# Reshaping a nanobody against an actinomycete monooxygenase

The surface this nanobody covers combines two helical stretches, several strands and a loop rich in alanine. It belongs to a monooxygenase from Actinomycetes and offers a mix of aromatic, aliphatic and charged side chains.

The target sequence: MTDNGITLIDAWELPEDRIEESIARWRERVGLIHAAPGFRDARLHRRLFPESRFGLVNVAHWDSIEARDEALANPSFTASAATATSYATVHGGWYEVAAEFLDAGTR

The starting nanobody: QVQLQESGGGLVQAGGSLRLSCAASGSIPSNVYMTWYRQAPGKQREWVATMYSGGLKRYASSVEGRFTLSRDNAKNTVYLQMNSLKPEDTAVYYCNLDTGFPFYWGQGTQVTVSS

Structure prediction before any mutation:
Amino acid sequence: MTDNGITLIDAWELPEDRIEESIARWRERVGLIHAAPGFRDARLHRRLFPESRFGLVNVAHWDSIEARDEALANPSFTASAATATSYATVHGGWYEVAAEFLDAGTR
Amino acid sequence: QVQLQESGGGLVQAGGSLRLSCAASGSIPSNVYMTWYRQAPGKQREWVATMYSGGLKRYASSVEGRFTLSRDNAKNTVYLQMNSLKPEDTAVYYCNLDTGFPFYWGQGTQVTVSS
Repeated sequence: MTDNGITLIDAWELPEDRIEESIARWRERVGLIHAAPGFRDARLHRRLFPESRFGLVNVAHWDSIEARDEALANPSFTASAATATSYATVHGGWYEVAAEFLDAGTR
Repeated sequence: QVQLQESGGGLVQAGGSLRLSCAASGSIPSNVYMTWYRQAPGKQREWVATMYSGGLKRYASSVEGRFTLSRDNAKNTVYLQMNSLKPEDTAVYYCNLDTGFPFYWGQGTQVTVSS
């Protein structure tokens, strides 16, 4: 069996004028945590059309939930504490691969 | 929006117990978790324990067996029961909600364990 790890998907509802700030903050966070053991990759998606409900969608892959827990607890991989903000609403969850379709030689 | 409120700190003698609370208002998405951190004077922040919204619990090795997470589902509140407290447990304890943009509230709650 192939080890597919675990997928984190977060979708944010946020004001249009906060999208660039949120991308910058995401870059800061991933710029630290990507070096942690068990991180695989992450990609942040910006909506193409203003009628889409979610301004940003993050898709990240980790070896396990435990690896991410350990990374978040380690100050070497996390930013200092920041004051919480309530301008965004997050919808998300953890997923495993249930099915996939890949063309030969496409990567 | 979710807001968190920490409580339950205080002064206790070594060997004693305290219960910390982290209460959330509003709905918590399934991928988020409530995490306890602590920071002693002059030291870096240290992870203590995590409760996932689905009920999975994890503990730092320094507290495992002495600290216990529990949950009141009706109140969206996670408790940290701290037993057999040691002077080394003296710190400000912070509750955190991590959704990809970590959140921290206020000043935390002070726990002081006298020898």

Every structure and binding outcome here is a computational prediction, with no assay behind it. Each step applies mutations to the template, meaning the best design so far. Numbering runs sequentially along each chain, without an antibody scheme, and CDR1, CDR2 and CDR3 are the nanobody's binding loops.

## The three binding loops

The first step changes threonine 99 to valine in CDR3, and predicted binding is worse than the template's. A methyl replaces a hydroxyl, but neither design settles into a reliable pose, so no contact can explain the difference.

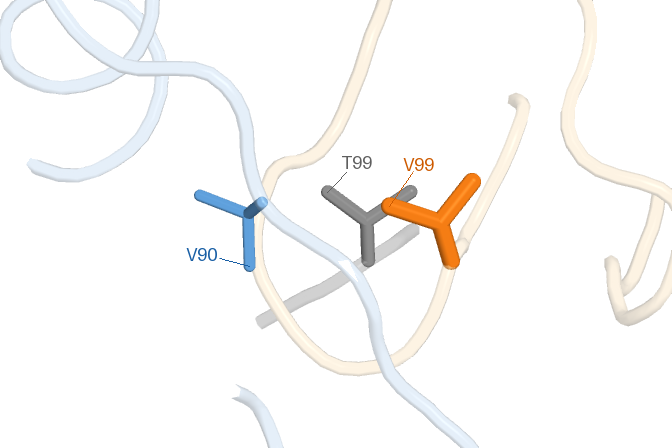
Threonine 99 to valine with target Val90, the old binder overlaid on the new pose, showing the old side chain in gray, the new in orange and target residues in blue. Dashes in these pictures mark polar contacts in a single prediction; the text follows the consensus of the predictions, so the two can differ.

Next come tyrosine 52 to aspartate and arginine 58 to histidine in CDR2, with tyrosine 104 to arginine in CDR3. Predicted binding is impaired. Two aromatic rings give way to charges, and the binder's placement remains uncertain.

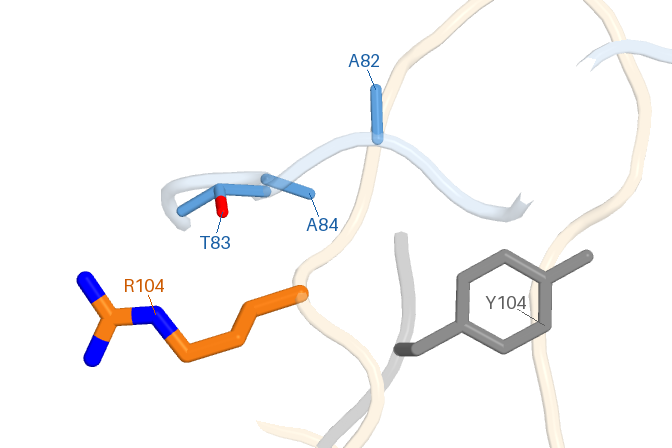
Tyrosine 104 to arginine with target Ala82, Thr83 and Ala84, the old binder overlaid on the new pose.

The binder bearing asparagine 31 to serine, tyrosine 52 to tryptophan and aspartate 98 to asparagine is expected to hold less well than the template. These fairly conservative mutations, one per loop, yield no trustworthy pose either.

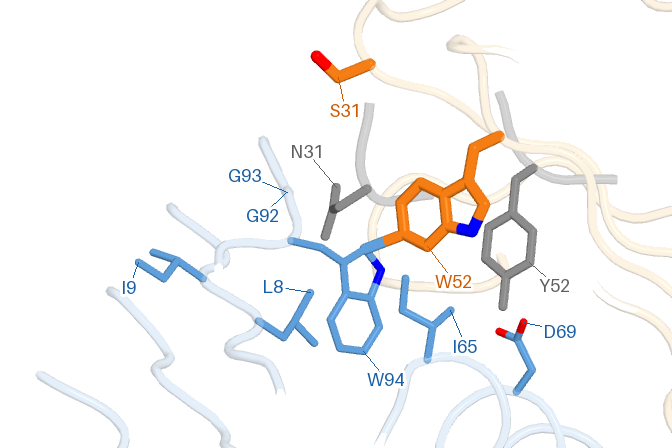
Tyrosine 52 to tryptophan and asparagine 31 to serine, with target residues including Ile9, Asp69 and Trp94.

A variant with arginine 58 to glutamine, glycine 100 to leucine and phenylalanine 101 to methionine also has poorer computed binding. CDR3 gains aliphatic side chains, yet the complex stays unresolved.

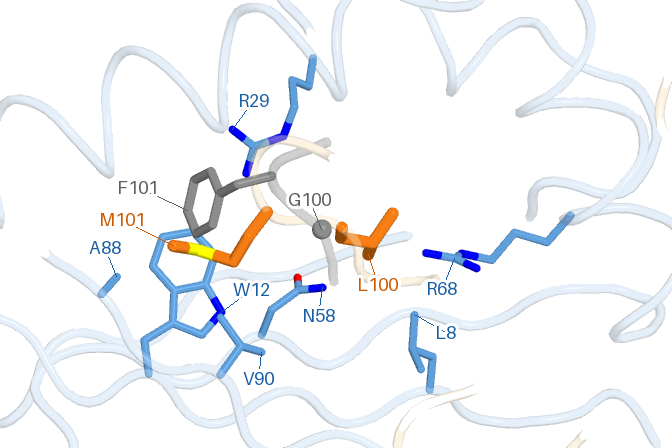
Phenylalanine 101 to methionine and glycine 100 to leucine, with target residues including Trp12, Arg29 and Val90.

Changing tyrosine 52 to asparagine, phenylalanine 101 to arginine and tyrosine 104 to valine weakens predicted binding. Three rings disappear, but without a dependable pose the cause is unknown. The starting sequence remains the template.

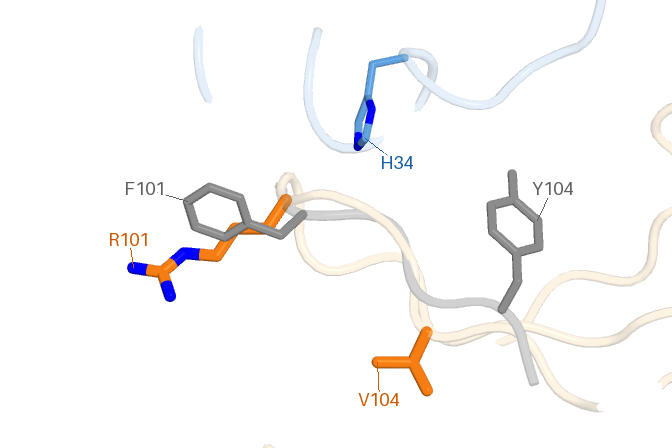
Phenylalanine 101 to arginine and tyrosine 104 to valine with target His34, the old binder overlaid on the new pose.

With proline 29 to phenylalanine, tyrosine 33 to tryptophan and glycine 100 to phenylalanine, the binder is predicted to stick far better, and it becomes the template. A defined pose appears. In CDR1, Trp33 rests against the target's Arg68, Leu72 and Phe77, while the binder's Phe29 finds no consistent partner. In CDR3, Phe100 meets the target's Val30, Ile33, Leu72 and Phe77. Covering this hydrophobic patch with rings plausibly anchors the binder, though no mutation can take sole credit.

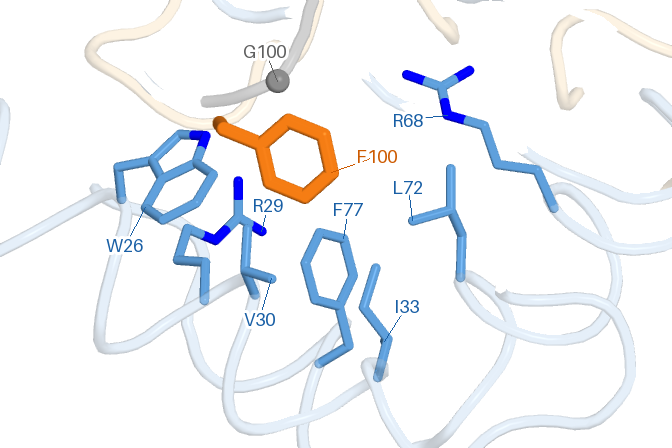
Glycine 100 to phenylalanine, with target residues including Val30, Ile33, Leu72 and Phe77.

## CDR2 and the helix around Asp69

The glycine 55 to arginine variant falls below the template in predicted binding. Either residue hydrogen-bonds to the target's Asp69 through its backbone, and the new positive charge finds no salt bridge. Elsewhere, the binder's Trp105 gains a hydrogen bond to the backbone of target Ala82, while its Phe101 leaves target Trp26. The local contacts do not explain the decline.

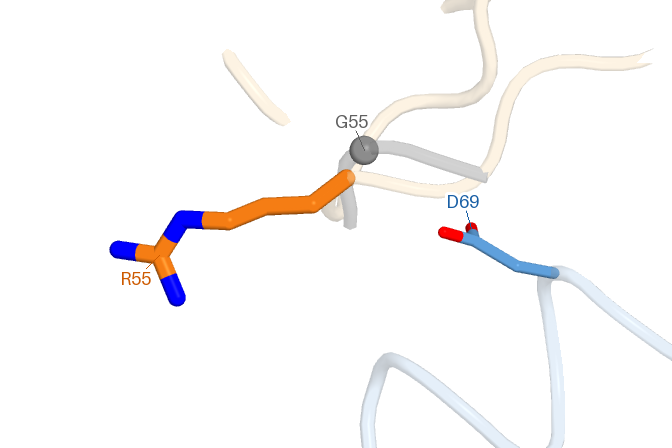
Glycine 55 to arginine, with target Asp69.

Mutating glycine 54 to methionine likewise impairs modelled binding. Methionine keeps the backbone bond to target Asp69 and adds packing against Ile65 and Glu66. However, the binder's Gly55 and Leu56 lose their backbone bonds to Asp69, and its Ser53 trades a bond with target Arg68 for one with Asp69. Glycine's flexibility may be what lets this turn gather its backbone around the carboxylate.

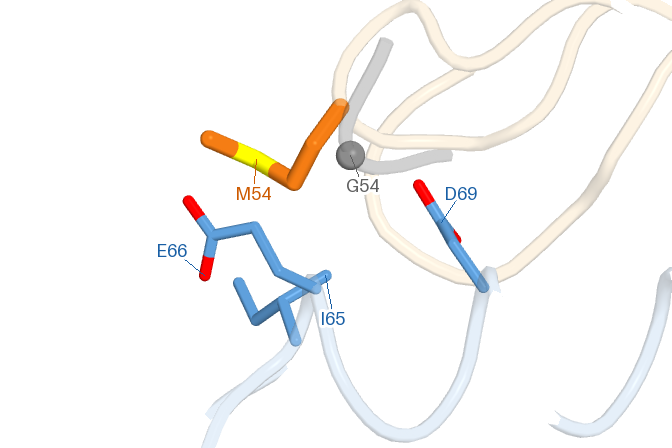
Glycine 54 to methionine, with target Ile65, Glu66 and Asp69.

## CDR3 and the surface around Trp12 and Arg29

The binder bearing phenylalanine 101 to tryptophan is expected to bind far worse than the template. Phenylalanine nestles among the target's Trp12, Ser22, Trp26 and Leu56. Tryptophan keeps Trp12 but otherwise lies against Arg25 and Arg29, and the binder adopts a different pose. The double ring is probably too bulky for the original site.

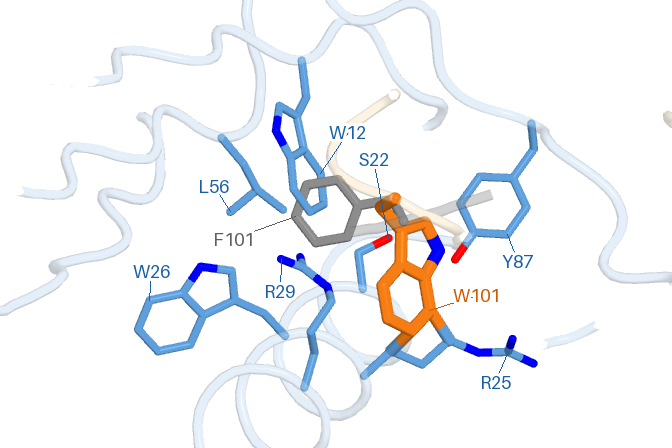
Phenylalanine 101 to tryptophan, with target residues including Trp12, Arg25, Trp26 and Arg29.

A variant combining serine 53 to arginine, phenylalanine 100 to tryptophan and tyrosine 104 to glutamine is also predicted to bind far worse. No reliable pose survives. In the template, Ser53 hydrogen-bonds to target Arg68, Phe100 covers the hydrophobic patch, and Tyr104 bonds to the backbone of target Ala88 and Val90. Charge repulsion, crowding or lost hydrogen bonds could each contribute.

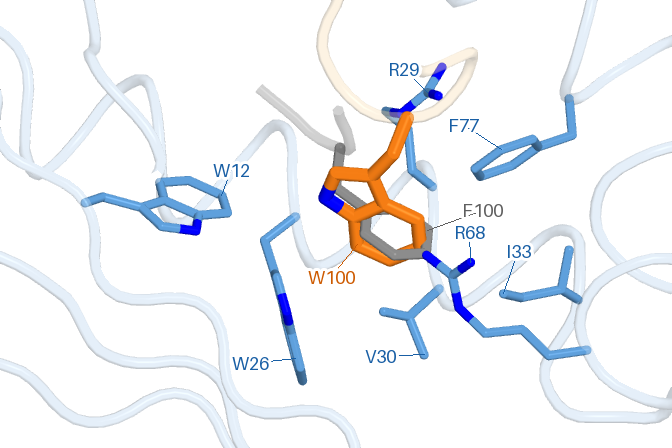
Phenylalanine 100 to tryptophan, with target residues including Trp26, Val30, Ile33 and Phe77.

Changing aspartate 98 to tyrosine alone brings a large drop in computed binding. The aspartate forms a salt bridge with target Arg29, which a bulky, neutral ring cannot replace, and the pose becomes uncertain. That charge pair likely helps hold CDR3 in place.

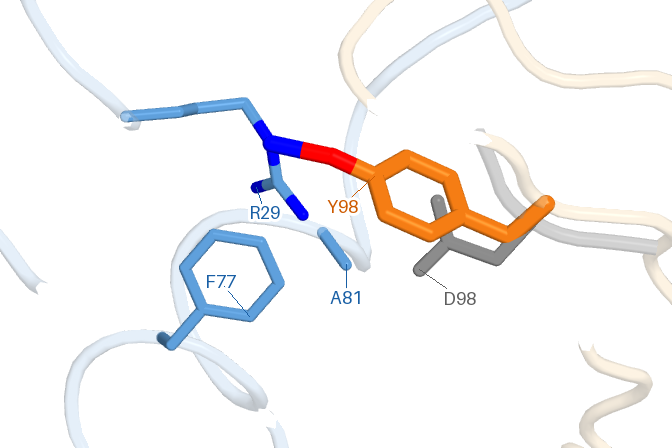
Aspartate 98 to tyrosine, with target Arg29, Phe77 and Ala81.

With phenylalanine 101 to leucine, the binder is predicted to hold better, making this the new template. Leucine retains the target's Trp12, Ser22 and Trp26, and touches Arg25 instead of Leu56. Nearby, the binder's Phe100 moves from target Leu72 to Trp26, and its Ser30 gains a hydrogen bond to the backbone of target Trp94. In this pose, leucine outranking phenylalanine and phenylalanine outranking tryptophan suggests a site suited to a compact hydrophobic group.

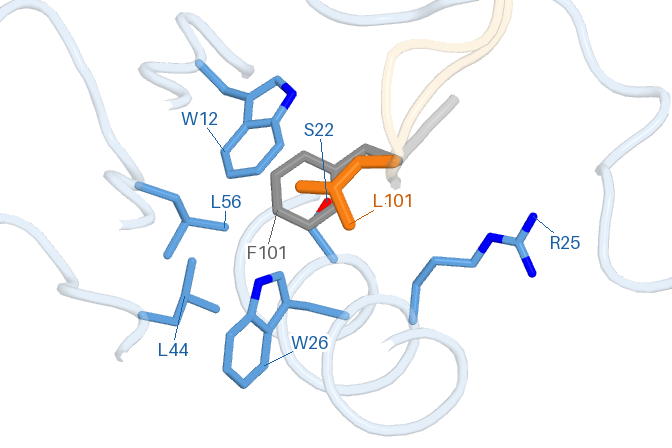
Phenylalanine 101 to leucine, with target residues including Trp12, Ser22, Arg25 and Trp26.

## Across the helices and strands

The variant with tyrosine 52 to methionine, glycine 55 to proline and phenylalanine 103 to leucine has far poorer predicted binding. Met52 keeps the target's Asp69 and Leu72 but misses Ala73. Pro55, lacking an amide hydrogen, touches target Glu66 and drops the bond to Asp69. Leu103 gives up target Arg29 and Ala82 while reaching Ala84. CDR1 also loses contacts with the target's Arg68, Val90 and Trp94, so the damage is widespread and hard to assign.

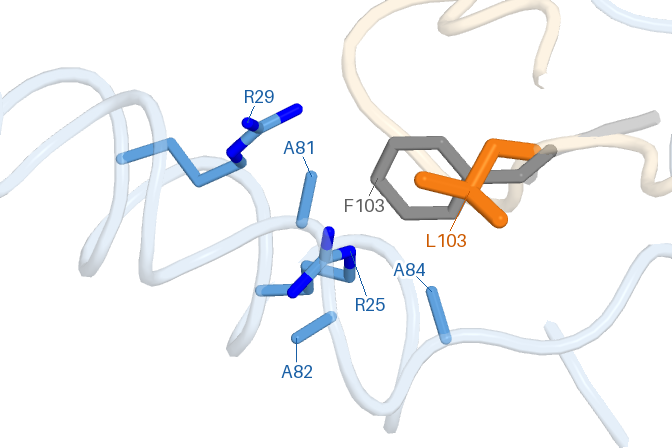
Phenylalanine 103 to leucine, with target residues including Arg29, Ala81, Ala82 and Ala84.

Changing threonine 99 to glycine and proline 102 to alanine enhances predicted binding, and both are carried forward. Gly99 gives up threonine's contact with target Val90 but keeps the backbone bond to Trp12. Proline lay against the target's Trp12, Ser86 and Ala88, whereas alanine lies along Ala88, Thr89 and Val90. The binder's Phe100 exchanges target Ile33 for Trp12, its Trp33 leaves target Phe77, and its Asn31 reaches target Gly92. Together, the smaller residues may let CDR3 settle against the strands.

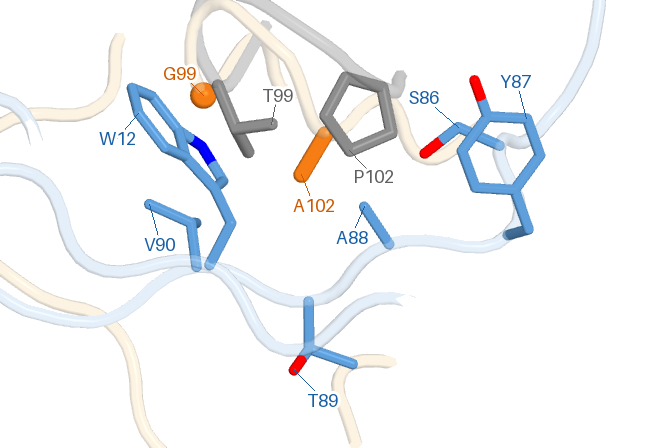
Proline 102 to alanine and threonine 99 to glycine, with target residues including Trp12, Ala88, Thr89 and Val90.

The binder bearing asparagine 31 to phenylalanine, leucine 56 to isoleucine and alanine 102 to isoleucine is expected to stick far worse than the template. Asn31 hydrogen-bonds to target Asp10 and the backbone of Ile9 and His91. Phenylalanine packs in the same area but cannot make those bonds. The binder's Ile56 keeps leucine's contacts, while Ile102 loses target Thr89, and its neighbors Gly99 and Phe100 part from target Trp12. Both lost polar bonds and added bulk are plausible causes.

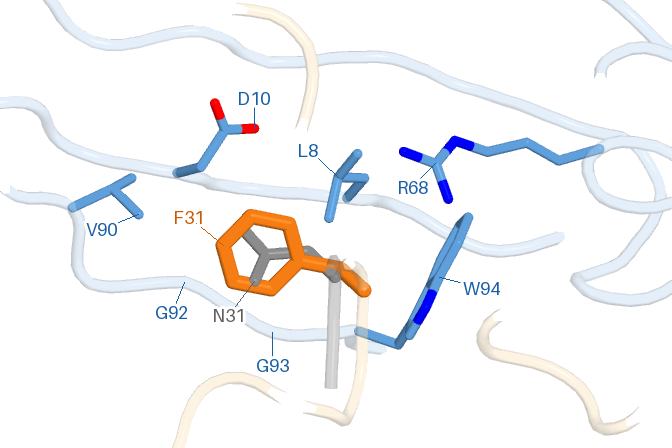
Asparagine 31 to phenylalanine, with target residues including Leu8, Asp10, Val90 and Gly92.

A variant with tyrosine 52 to glycine and glycine 99 to glutamate shows much weaker modelled binding. Removing the ring forfeits packing on the target's Asp69, Leu72 and Ala73. Glu99 only grazes target Trp12, Thr85 and Val90, without the backbone bond to Trp12. The pose shifts and CDR1 loses its bonds to target Trp94. Either mutation could be responsible.

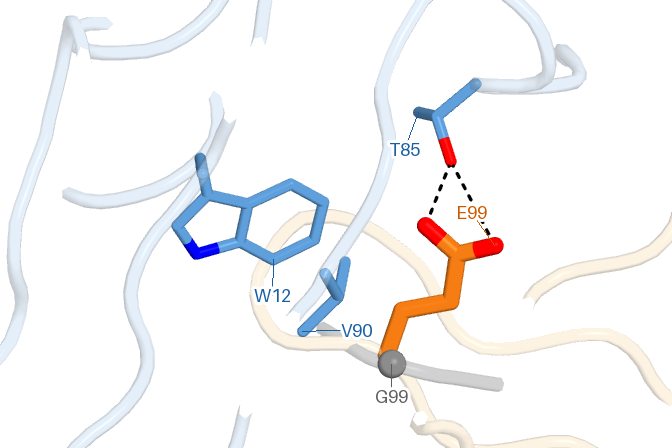
Glycine 99 to glutamate, with target Trp12, Thr85 and Val90.

## The assembled interface

The best design carries Phe29, Trp33, Gly99, Phe100, Leu101 and Ala102. Its predicted binding is far better than the starting nanobody's, and its interface is modelled with confidence.

Its sequence: QVQLQESGGGLVQAGGSLRLSCAASGSIFSNVWMTWYRQAPGKQREWVATMYSGGLKRYASSVEGRFTLSRDNAKNTVYLQMNSLKPEDTAVYYCNLDGFLAFYWGQGTQVTVSS

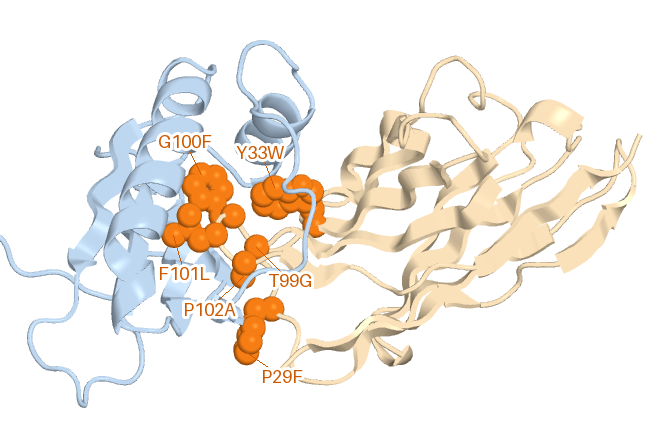
The whole final complex, with the target in pale blue, the binder in pale orange and side chains that differ from the start as orange spheres.

The predictions favor a hydrophobic CDR3 tip of measured size: phenylalanine at binder position 100 against the target's Trp12, Trp26, Arg29 and Val30, and leucine at 101 beside Ser22 and Trp26. Small residues flank them at 99 and 102, and aspartate at 98 pairs with target Arg29.

They also favor binder aromatics at 33 and 52 over target Leu72, at 29 along target Val90 to Gly92, and at 103 and 104 against the alanine-rich loop, although these were only tested in combinations. Small polar residues at binder positions 30 and 31 suit the backbone of the target's strands, and glycines at 54 and 55 suit target Asp69.

The clearest things to avoid, by these predictions, are tryptophan at binder position 101, tyrosine in place of the charge at 98, and long side chains in the glycine turn of CDR2.